# Substitutions in a minibinder against a HEPN domain-containing protein

The target is a HEPN domain-containing protein.

Target sequence: MVATDRVKEIFTDARSLQDDALRRLDQGDIRDAAEKAWCATRRATDDLAVARTGEEPHTTARTSNDDDALASRDNSIKPLVGRYYSRISQLHGSCFYDGICNEETERRIHQTIDYIRDAEALTA

Starting binder sequence: MSPERRRRLERALRRLRRAIEAGDDQAARYAAGLFADPESGTADPEILRVIRSDRRLREAFLPQ

In silico complex, binder last:
Amino acid sequence: MVATDRVKEIFTDARSLQDDALRRLDQGDIRDAAEKAWCATRRATDDLAVARTGEEPHTTARTSNDDDALASRDNSIKPLVGRYYSRISQLHGSCFYDGICNEETERRIHQTIDYIRDAEALTA
Amino acid sequence: MSPERRRRLERALRRLRRAIEAGDDQAARYAAGLFADPESGTADPEILRVIRSDRRLREAFLPQ
């Protein structure tokens, strides 16, 4: 019970970012929504890395390397890697920076809560 | 698959191949992520074969 409560606290910021993403999407601001959903993804990945290694990534490059390293040692983490990189490339890059957003962008934004849930489950 | 989606996938495949040729691991992962994302439903046998042929991408995205 205590461990479950502590795990939920670690991922609180990621969930808050995702809630903000959904609010921005509802307001029609898909570019900001995409960036918030990417931030939620990065935060959840950082939270998984902290839970597994005790060290917090400080840069996006470090977050990516830590996610890759965790997945190399644990096949259950591998499904997050594609979902992580598709969010960097499609939410952060294509939609937020380049303005190329579409229905798949919106689907990825909505599905980001599933990423957070799965990352949290993998801290056990 | 729509012609627009096919063109997007073809551009992504060219980007992936160029990144692999350049040895740019991060660019290769960015390009491969769209196709290695199990939620996207964009699995393509040719692209998966490209990922399998590169040790770093295979180890990053595929179960061992």
């Amino acid at each position: 019970m205590v461990a479950t409560d502590r795990v939920k606290e670690i991922f609180t910021d990621a969930r808050s970012l995702q809630d903000d993403a959904l609010r921005r999407l509802d307001q029609g601001d898909i570019r900001d929504a995409a960036e918030k959903a990417w931030c939620a993804t990065r935060r959840a990945t950082d939270d998984l890395a902290v839970a597994r290694t005790g060290e917090e990534p400080h840069t996006t490059a470090r977050t990516s390397n830590d996610d890759d390293a965790l997945a190399s040692r644990d096949n259950s983490i591998k499904p997050l890697v594609g979902r992580y990189y598709s969010r960097i490339s499609q939410l952060h890059g294509s939609c937020f920076y380049d303005g190329i957003c579409n229905e798949e962008t919106e689907r990825r934004i909505h599905q980001t809560i599933d990423y957070i849930r799965d990352a949290e489950a993998l801290t056990a | 698959m729509s012609p627009e989606r096919r063109r997007r996938l073809e551009r992504a495949l060219r980007r992936l191949r160029r990144a692999i040729e350049a040895g740019d691991d991060q660019a290769a992962r960015y390009a491969a992520g769209l196709f290695a994302d199990p939620e996207s439903g964009t699995a393509d046998p040719e692209i998966l074969r490209v990922i399998r042929s590169d040790r770093r991408l295979r180890e990053a995205f595929l179960p061992q």

All structures and effects on binding described here come from computation, and none is an experimental measurement.

## R5Q

The binder substitution R5Q is expected to reduce affinity relative to the starting design. R5, in helix 1, forms a salt bridge with target E104, which neutral glutamine cannot retain. Losing this charge pair may explain the result, although the variant cannot be placed reliably on the target.

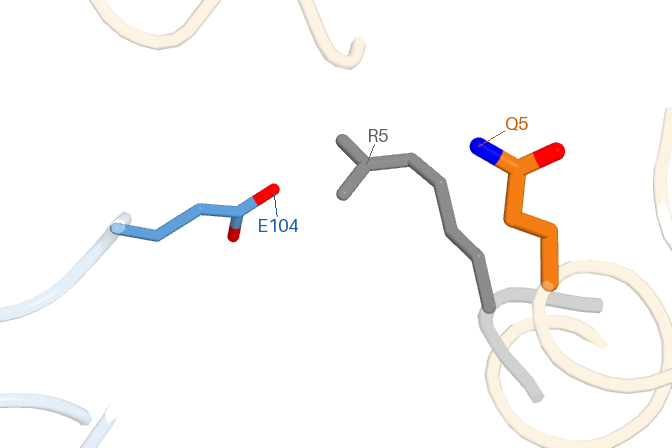
R5Q near target E104, with the variant laid onto the earlier design's pose, the old side chain in gray, the new one in orange and the target in blue. Each close-up shows one of several predicted models, with close polar atoms joined by dashes; the discussion ignores those that don't recur across predictions.

## E59K

E59K is expected to leave affinity about the same and is not kept. In helix 4, both glutamate and lysine make a backbone hydrogen bond with target K78, which probably explains why reversing the charge matters so little.

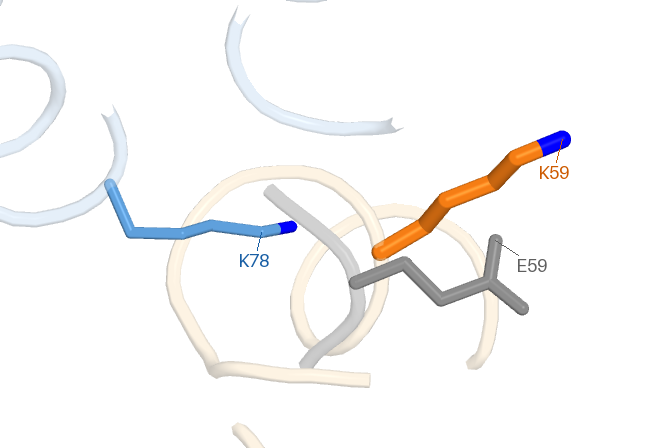
E59K beside target K78.

## Q64A

With Q64A, affinity is expected to fall. The binder's C-terminal Q64 has a backbone hydrogen bond with target N75, whereas the variant's binding mode is uncertain. Alanine could in principle keep such a bond, so the contacts offer no clear explanation.

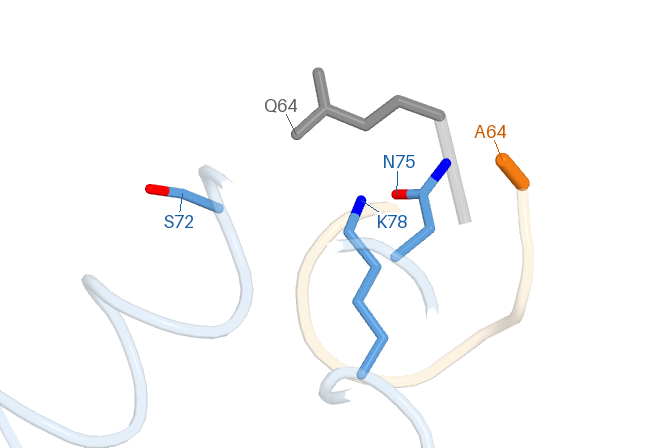
Q64A with target S72, N75 and K78.

## F61L + L62M

Together, F61L + L62M are expected to reduce affinity greatly. F61 in helix 4 rests against target V81, G82 and Y85, and the following loop residue, L62, makes a backbone hydrogen bond with target K78. No dependable arrangement emerges for the variant. Leucine may cover this helical surface less well than a flat aromatic ring, but neither substitution is tested alone.

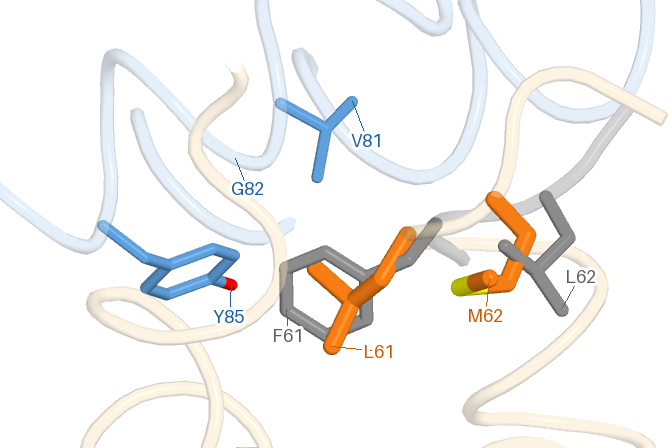
F61L + L62M with target V81, G82 and Y85.

## S40Q

S40Q is expected to reduce affinity. Loop residue S40 only grazes target R107 and R108, and the glutamine's contacts cannot be assigned with confidence. A longer side chain may be harder to accommodate there, though such light contact is weak evidence.

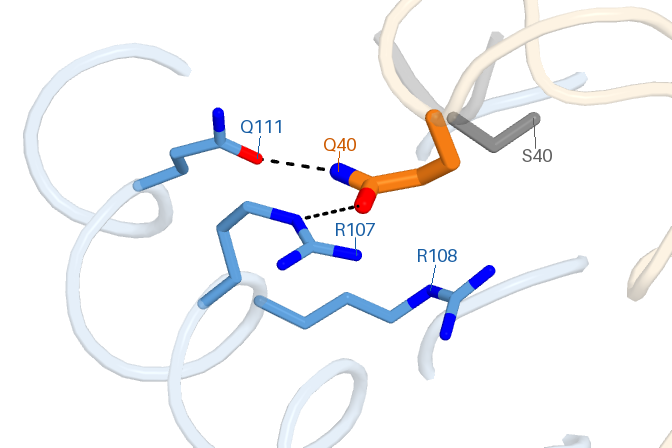
S40Q near target R107, R108 and Q111.

## L34F

Reduced affinity is expected for L34F. L34 in helix 2 lies against target Q90, and with phenylalanine the binder's placement becomes uncertain. The larger, more rigid ring may fit poorly in the space that leucine fills.

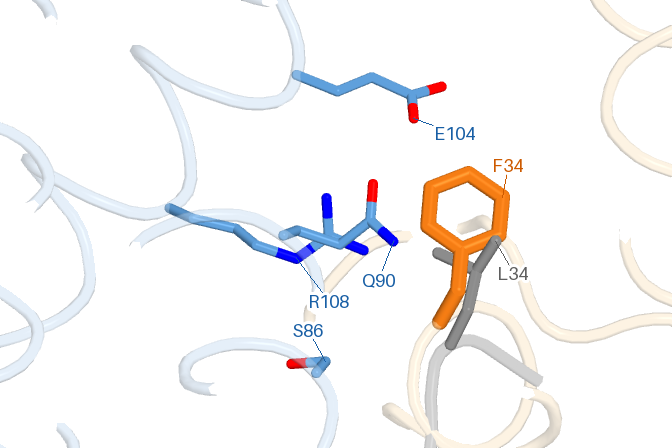
L34F with target S86, Q90, E104 and R108.

## R29V + Q64L

The variant R29V + Q64L is expected to reduce affinity sharply. R29 in helix 2 lies against target D68 and Y85 and forms a salt bridge with D68, while Q64 has its backbone bond with target N75. Both polar side chains become hydrophobic, and no reliable complex is predicted. The share of each substitution in the loss is unknown.

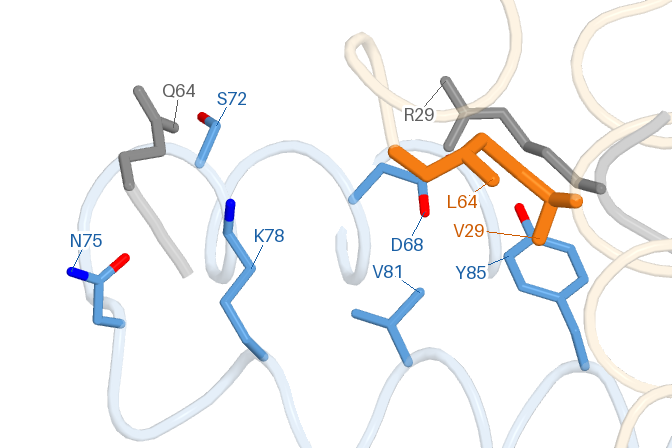
R29V + Q64L laid onto the earlier design's pose, with target D68, S72, N75, K78, V81 and Y85.

## R8Q + L34F

R8Q + L34F is expected to reduce affinity. R8 in helix 1 makes only glancing contact with target N102 and E104, and L34 meets target Q90; the new contacts are unresolved. L34F alone has a similar effect, so it could account for the loss.

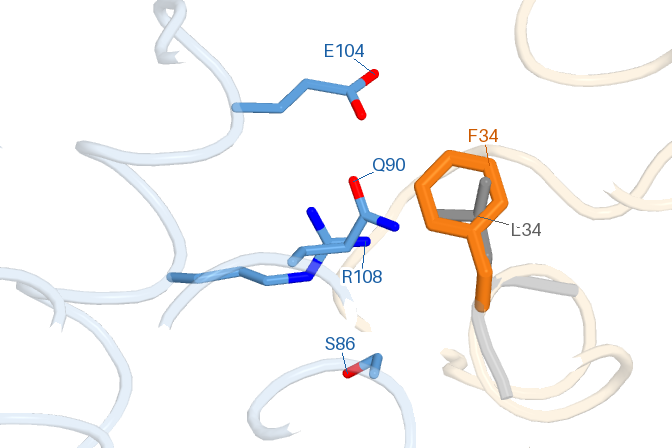
The L34F site with target S86, Q90, E104 and R108.

## R29I + E39G

A large reduction in affinity is expected from R29I + E39G. Isoleucine cannot keep the salt bridge from R29 to target D68. Loop residue E39 pairs with target R83 and R87, lies against R83 and Q111, and has a backbone hydrogen bond with R107, although it sits near the like-charged D114. Glycine removes the carboxylate and can loosen the loop, which may contribute, but the variant's pose is uncertain and the effects are not separated.

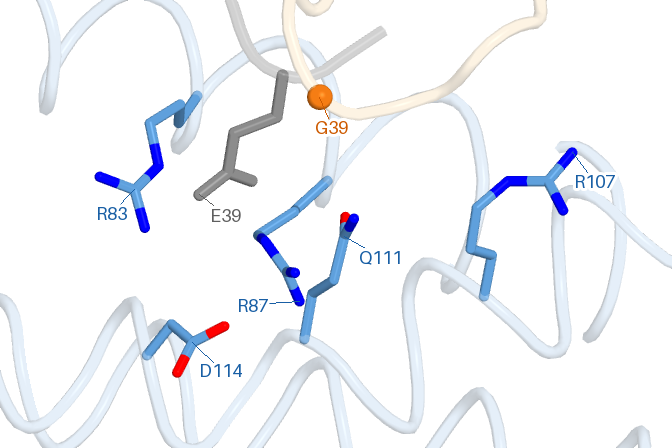
The E39G site with target R83, R87, R107, Q111 and D114.

## R29G + G33H

R29G + G33H is expected to reduce affinity greatly. In helix 2, R29 contacts target D68 and Y85, while G33 just reaches target G82, Y85 and S86. The variant has no trustworthy placement. Histidine may crowd the target helix, and glycine at position 29 may both remove packing and destabilize the binder's helix.

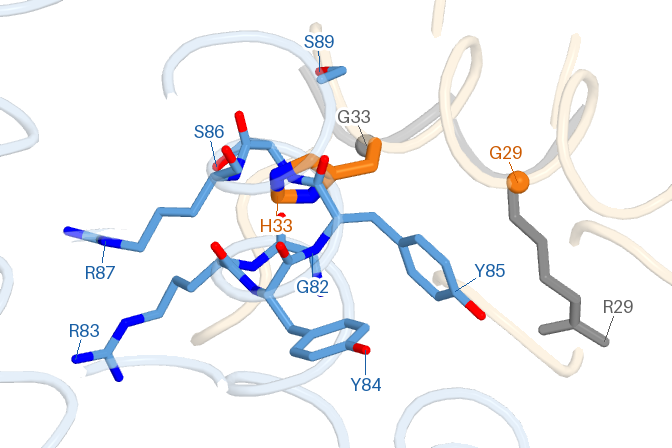
R29G + G33H laid onto the earlier design's pose, with target G82 through R87 and S89.

## R49E

R49E is expected to enhance affinity, and this variant replaces the starting sequence as the best design so far. Neither arginine nor glutamate at this helix 3 position touches the target consistently, so contacts do not explain the gain. One possibility is that a less positive binder better suits the arginine-rich target site.

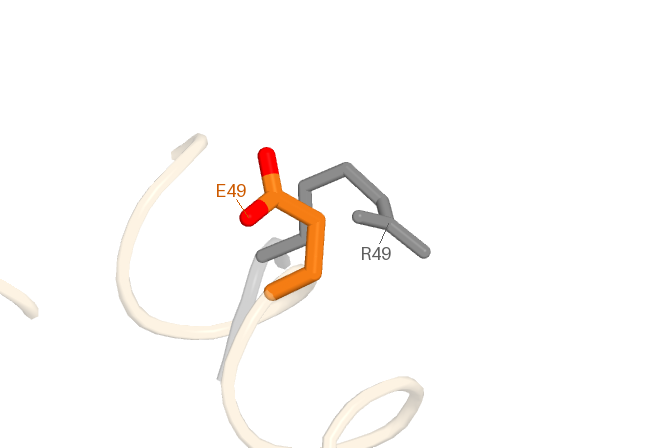
R49E, with no target residue close enough to draw.

## E21A

Added to the R49E design, E21A is expected to have little effect on affinity and is not retained. This helix 1 position has no lasting target contact with either side chain, consistent with the neutral result.

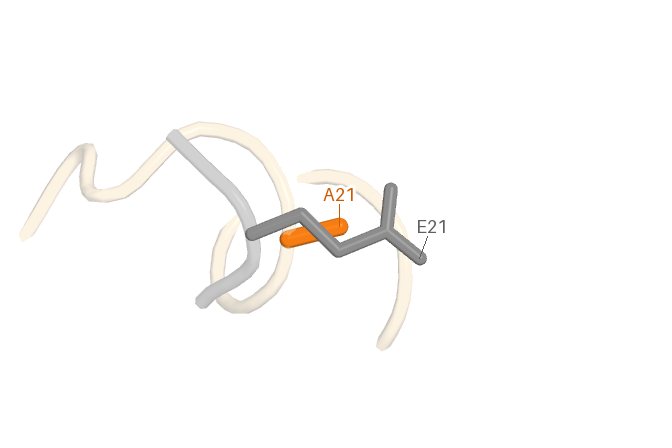
E21A, with no target residue within drawing range.

## L34N + E39H

Affinity is expected to drop steeply with L34N + E39H. In the best design so far, L34 lies against target Q90, and E39 pairs with target R83 and R87. Asparagine offers less hydrophobic surface, and histidine lacks the negative charge that suits these arginines. Either could contribute, but the variant's interface is too uncertain to describe.

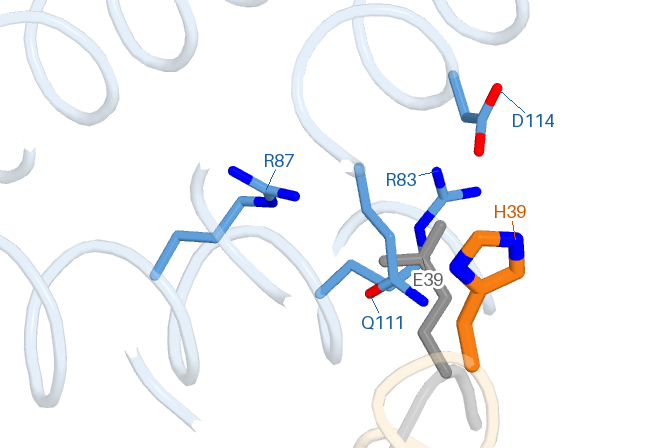
The E39H site with target R83, R87, Q111 and D114.

## R55P

R55P is expected to leave affinity essentially unchanged and is not carried forward. Neither residue at this helix 4 position engages the target steadily. Elsewhere, binder S40 gains a backbone hydrogen bond with target R107, and binder E59 a salt bridge with target K78, without evident net benefit.

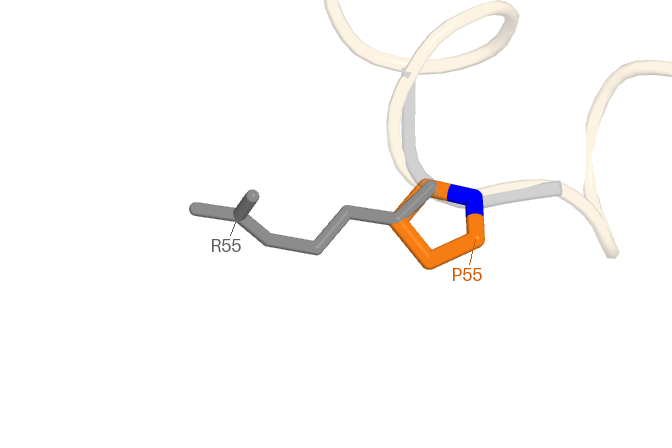
R55P, with no target residue near enough to show.

## R29I

On the R49E background, R29I is expected to enhance affinity and gives the new best design so far. Isoleucine gives up the salt bridge with target D68 but still rests on target Y85, whose ring suits a hydrophobic partner. The binder shifts: its Q26 gains hydrogen bonds with target N65 and D68, and its R8 meets target I100. Binder R5 loses its salt bridge with target E104, and binder L34 and D37 lose their packing against target Q90 and G82, respectively.

Arginine at position 29 is therefore dispensable here, perhaps because Q26 takes over at D68. This also points to E39G as the likelier cause of the loss with R29I + E39G, although that variant lacks R49E.

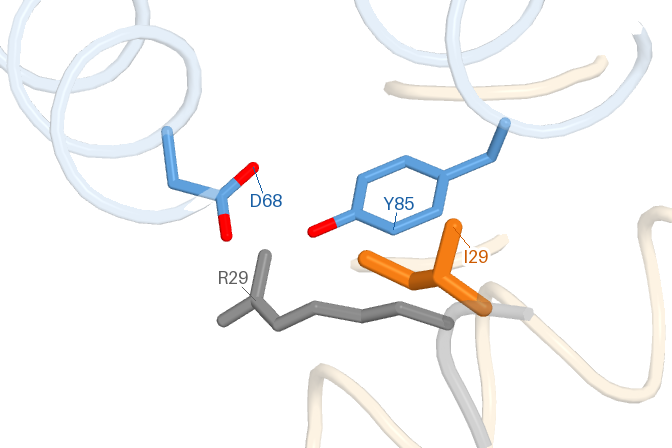
R29I with target D68 and Y85.

## A36M + E59G

A36M + E59G is expected to reduce affinity. Loop residue A36 has backbone hydrogen bonds with target S86 and Q90, and methionine keeps only the latter. E59 forms a salt bridge with target K78 in the best design so far, whereas glycine scarcely reaches it.

Elsewhere, binder G33 and L34 gain backbone bonds with target S86 and S89, but binder R8 loses its packing on target I100. Binder D37 stops packing against target S86 and approaches the like-charged E104. These costs may outweigh the gains, though neither substitution can be singled out.

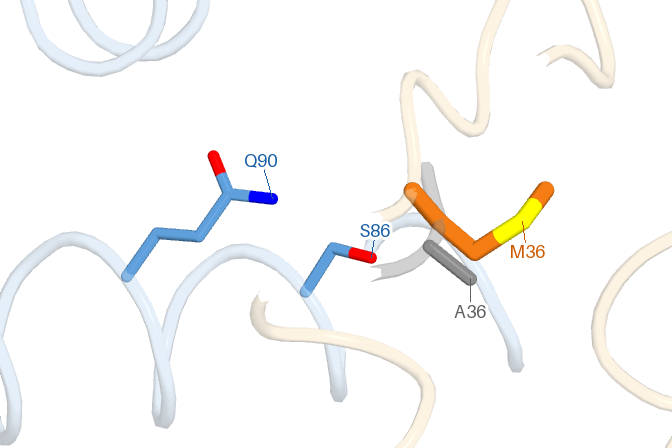
The A36M site with target S86 and Q90.

## R15Q + E39D

R15Q + E39D is expected to enhance affinity greatly, and both substitutions join the best design so far. Position 15 in helix 1 has no persistent target contact before or after. D39 keeps the salt bridges with target R83 and R87 and the packing against Q111, and adds a salt bridge with R108. Binder R5 regains target E104, and binder G33 gains backbone hydrogen bonds with target S86 and S89. In exchange, S86 loses its bond with binder A36 and its packing with binder D37.

The shorter aspartate may place its charge better among the target's arginines, while R15Q may help by removing positive charge. No variant isolates either effect.

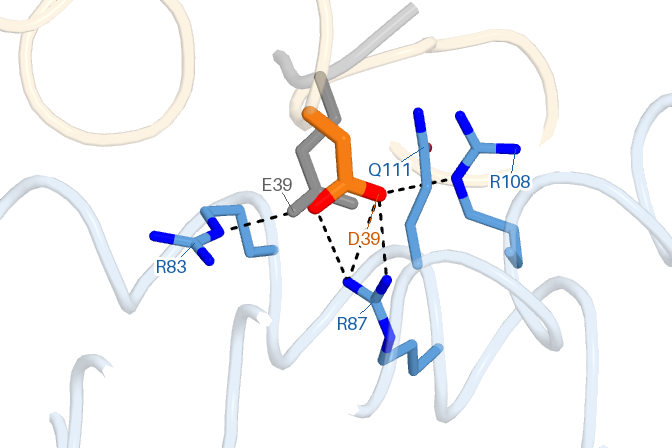
The E39D site with target R83, R87, R108 and Q111.

## A60G

A60G is expected to reduce affinity greatly and is not kept. A60 in helix 4 sits against target V81 and shares a backbone-to-backbone hydrogen bond with target G82. Glycine maintains neither contact, and the binder adopts a different pose. The alanine methyl group probably supplies close packing and helps keep the backbone helical.

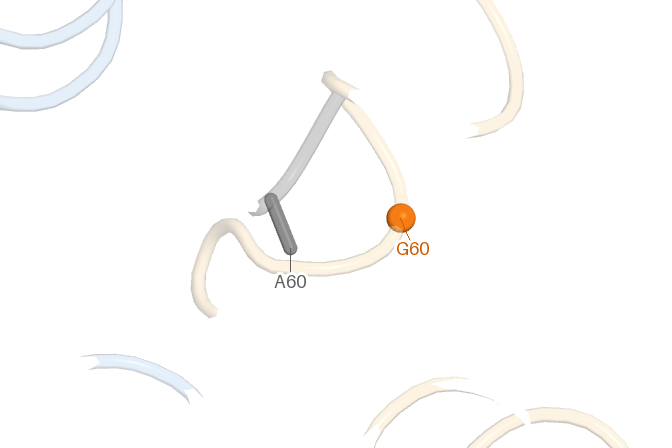
A60G, with the old binder laid onto the new pose and no target residue close enough to draw.

## The resulting design

The best design overall carries R15Q + R29I + E39D + R49E. Together, these substitutions are expected to enhance affinity greatly over the starting design, and the interface is predicted with confidence.

Final binder sequence: MSPERRRRLERALRQLRRAIEAGDDQAAIYAAGLFADPDSGTADPEILEVIRSDRRLREAFLPQ

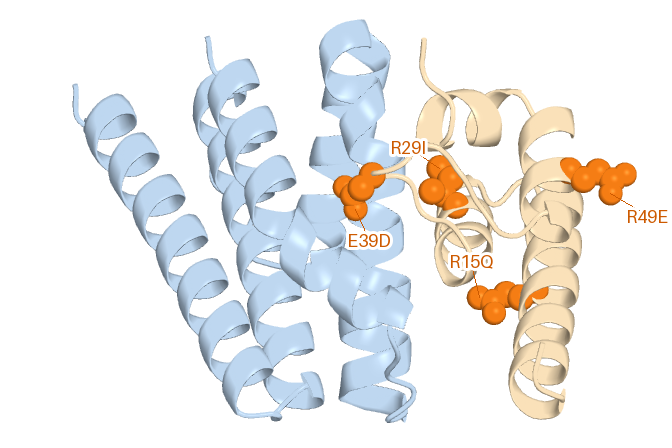
The whole final complex, with the target in pale blue, the binder in pale orange and side chains that differ from the start as orange spheres.

## What the predictions favor

The predictions favor an acidic binder loop facing the target's arginines. D37 pairs with target R107 and R108, and D39 with target R83, R87 and R108, while P38 between them rests on target G82, R83 and S86. Less positive charge at binder positions 15 and 49 may also help, although charge changes at 21, 55 and 59 can be neutral.

In helix 2, the favored arrangement has hydrophobic I29 on target Y85, polar Q26 bonding with target N65, D68 and Y85, and aromatic Y30 against target I88 and S89. Small G33 and A36, along with aliphatic L34, supply backbone hydrogen bonds to the target patch of S86, S89 and Q90. In helix 1, R5 pairs with target E104 and R8 meets target I100. Near the C-terminus, A60, F61 and P63 provide nonpolar packing against target V81, G82 and P79, respectively.

The single substitutions to avoid, on these predictions, are A60G above all, then R5Q, L34F, S40Q and Q64A. Removing the acid at position 39, adding bulk at 33 or 36, and replacing the ring at 61 also appear unfavorable, though that evidence comes only from paired substitutions.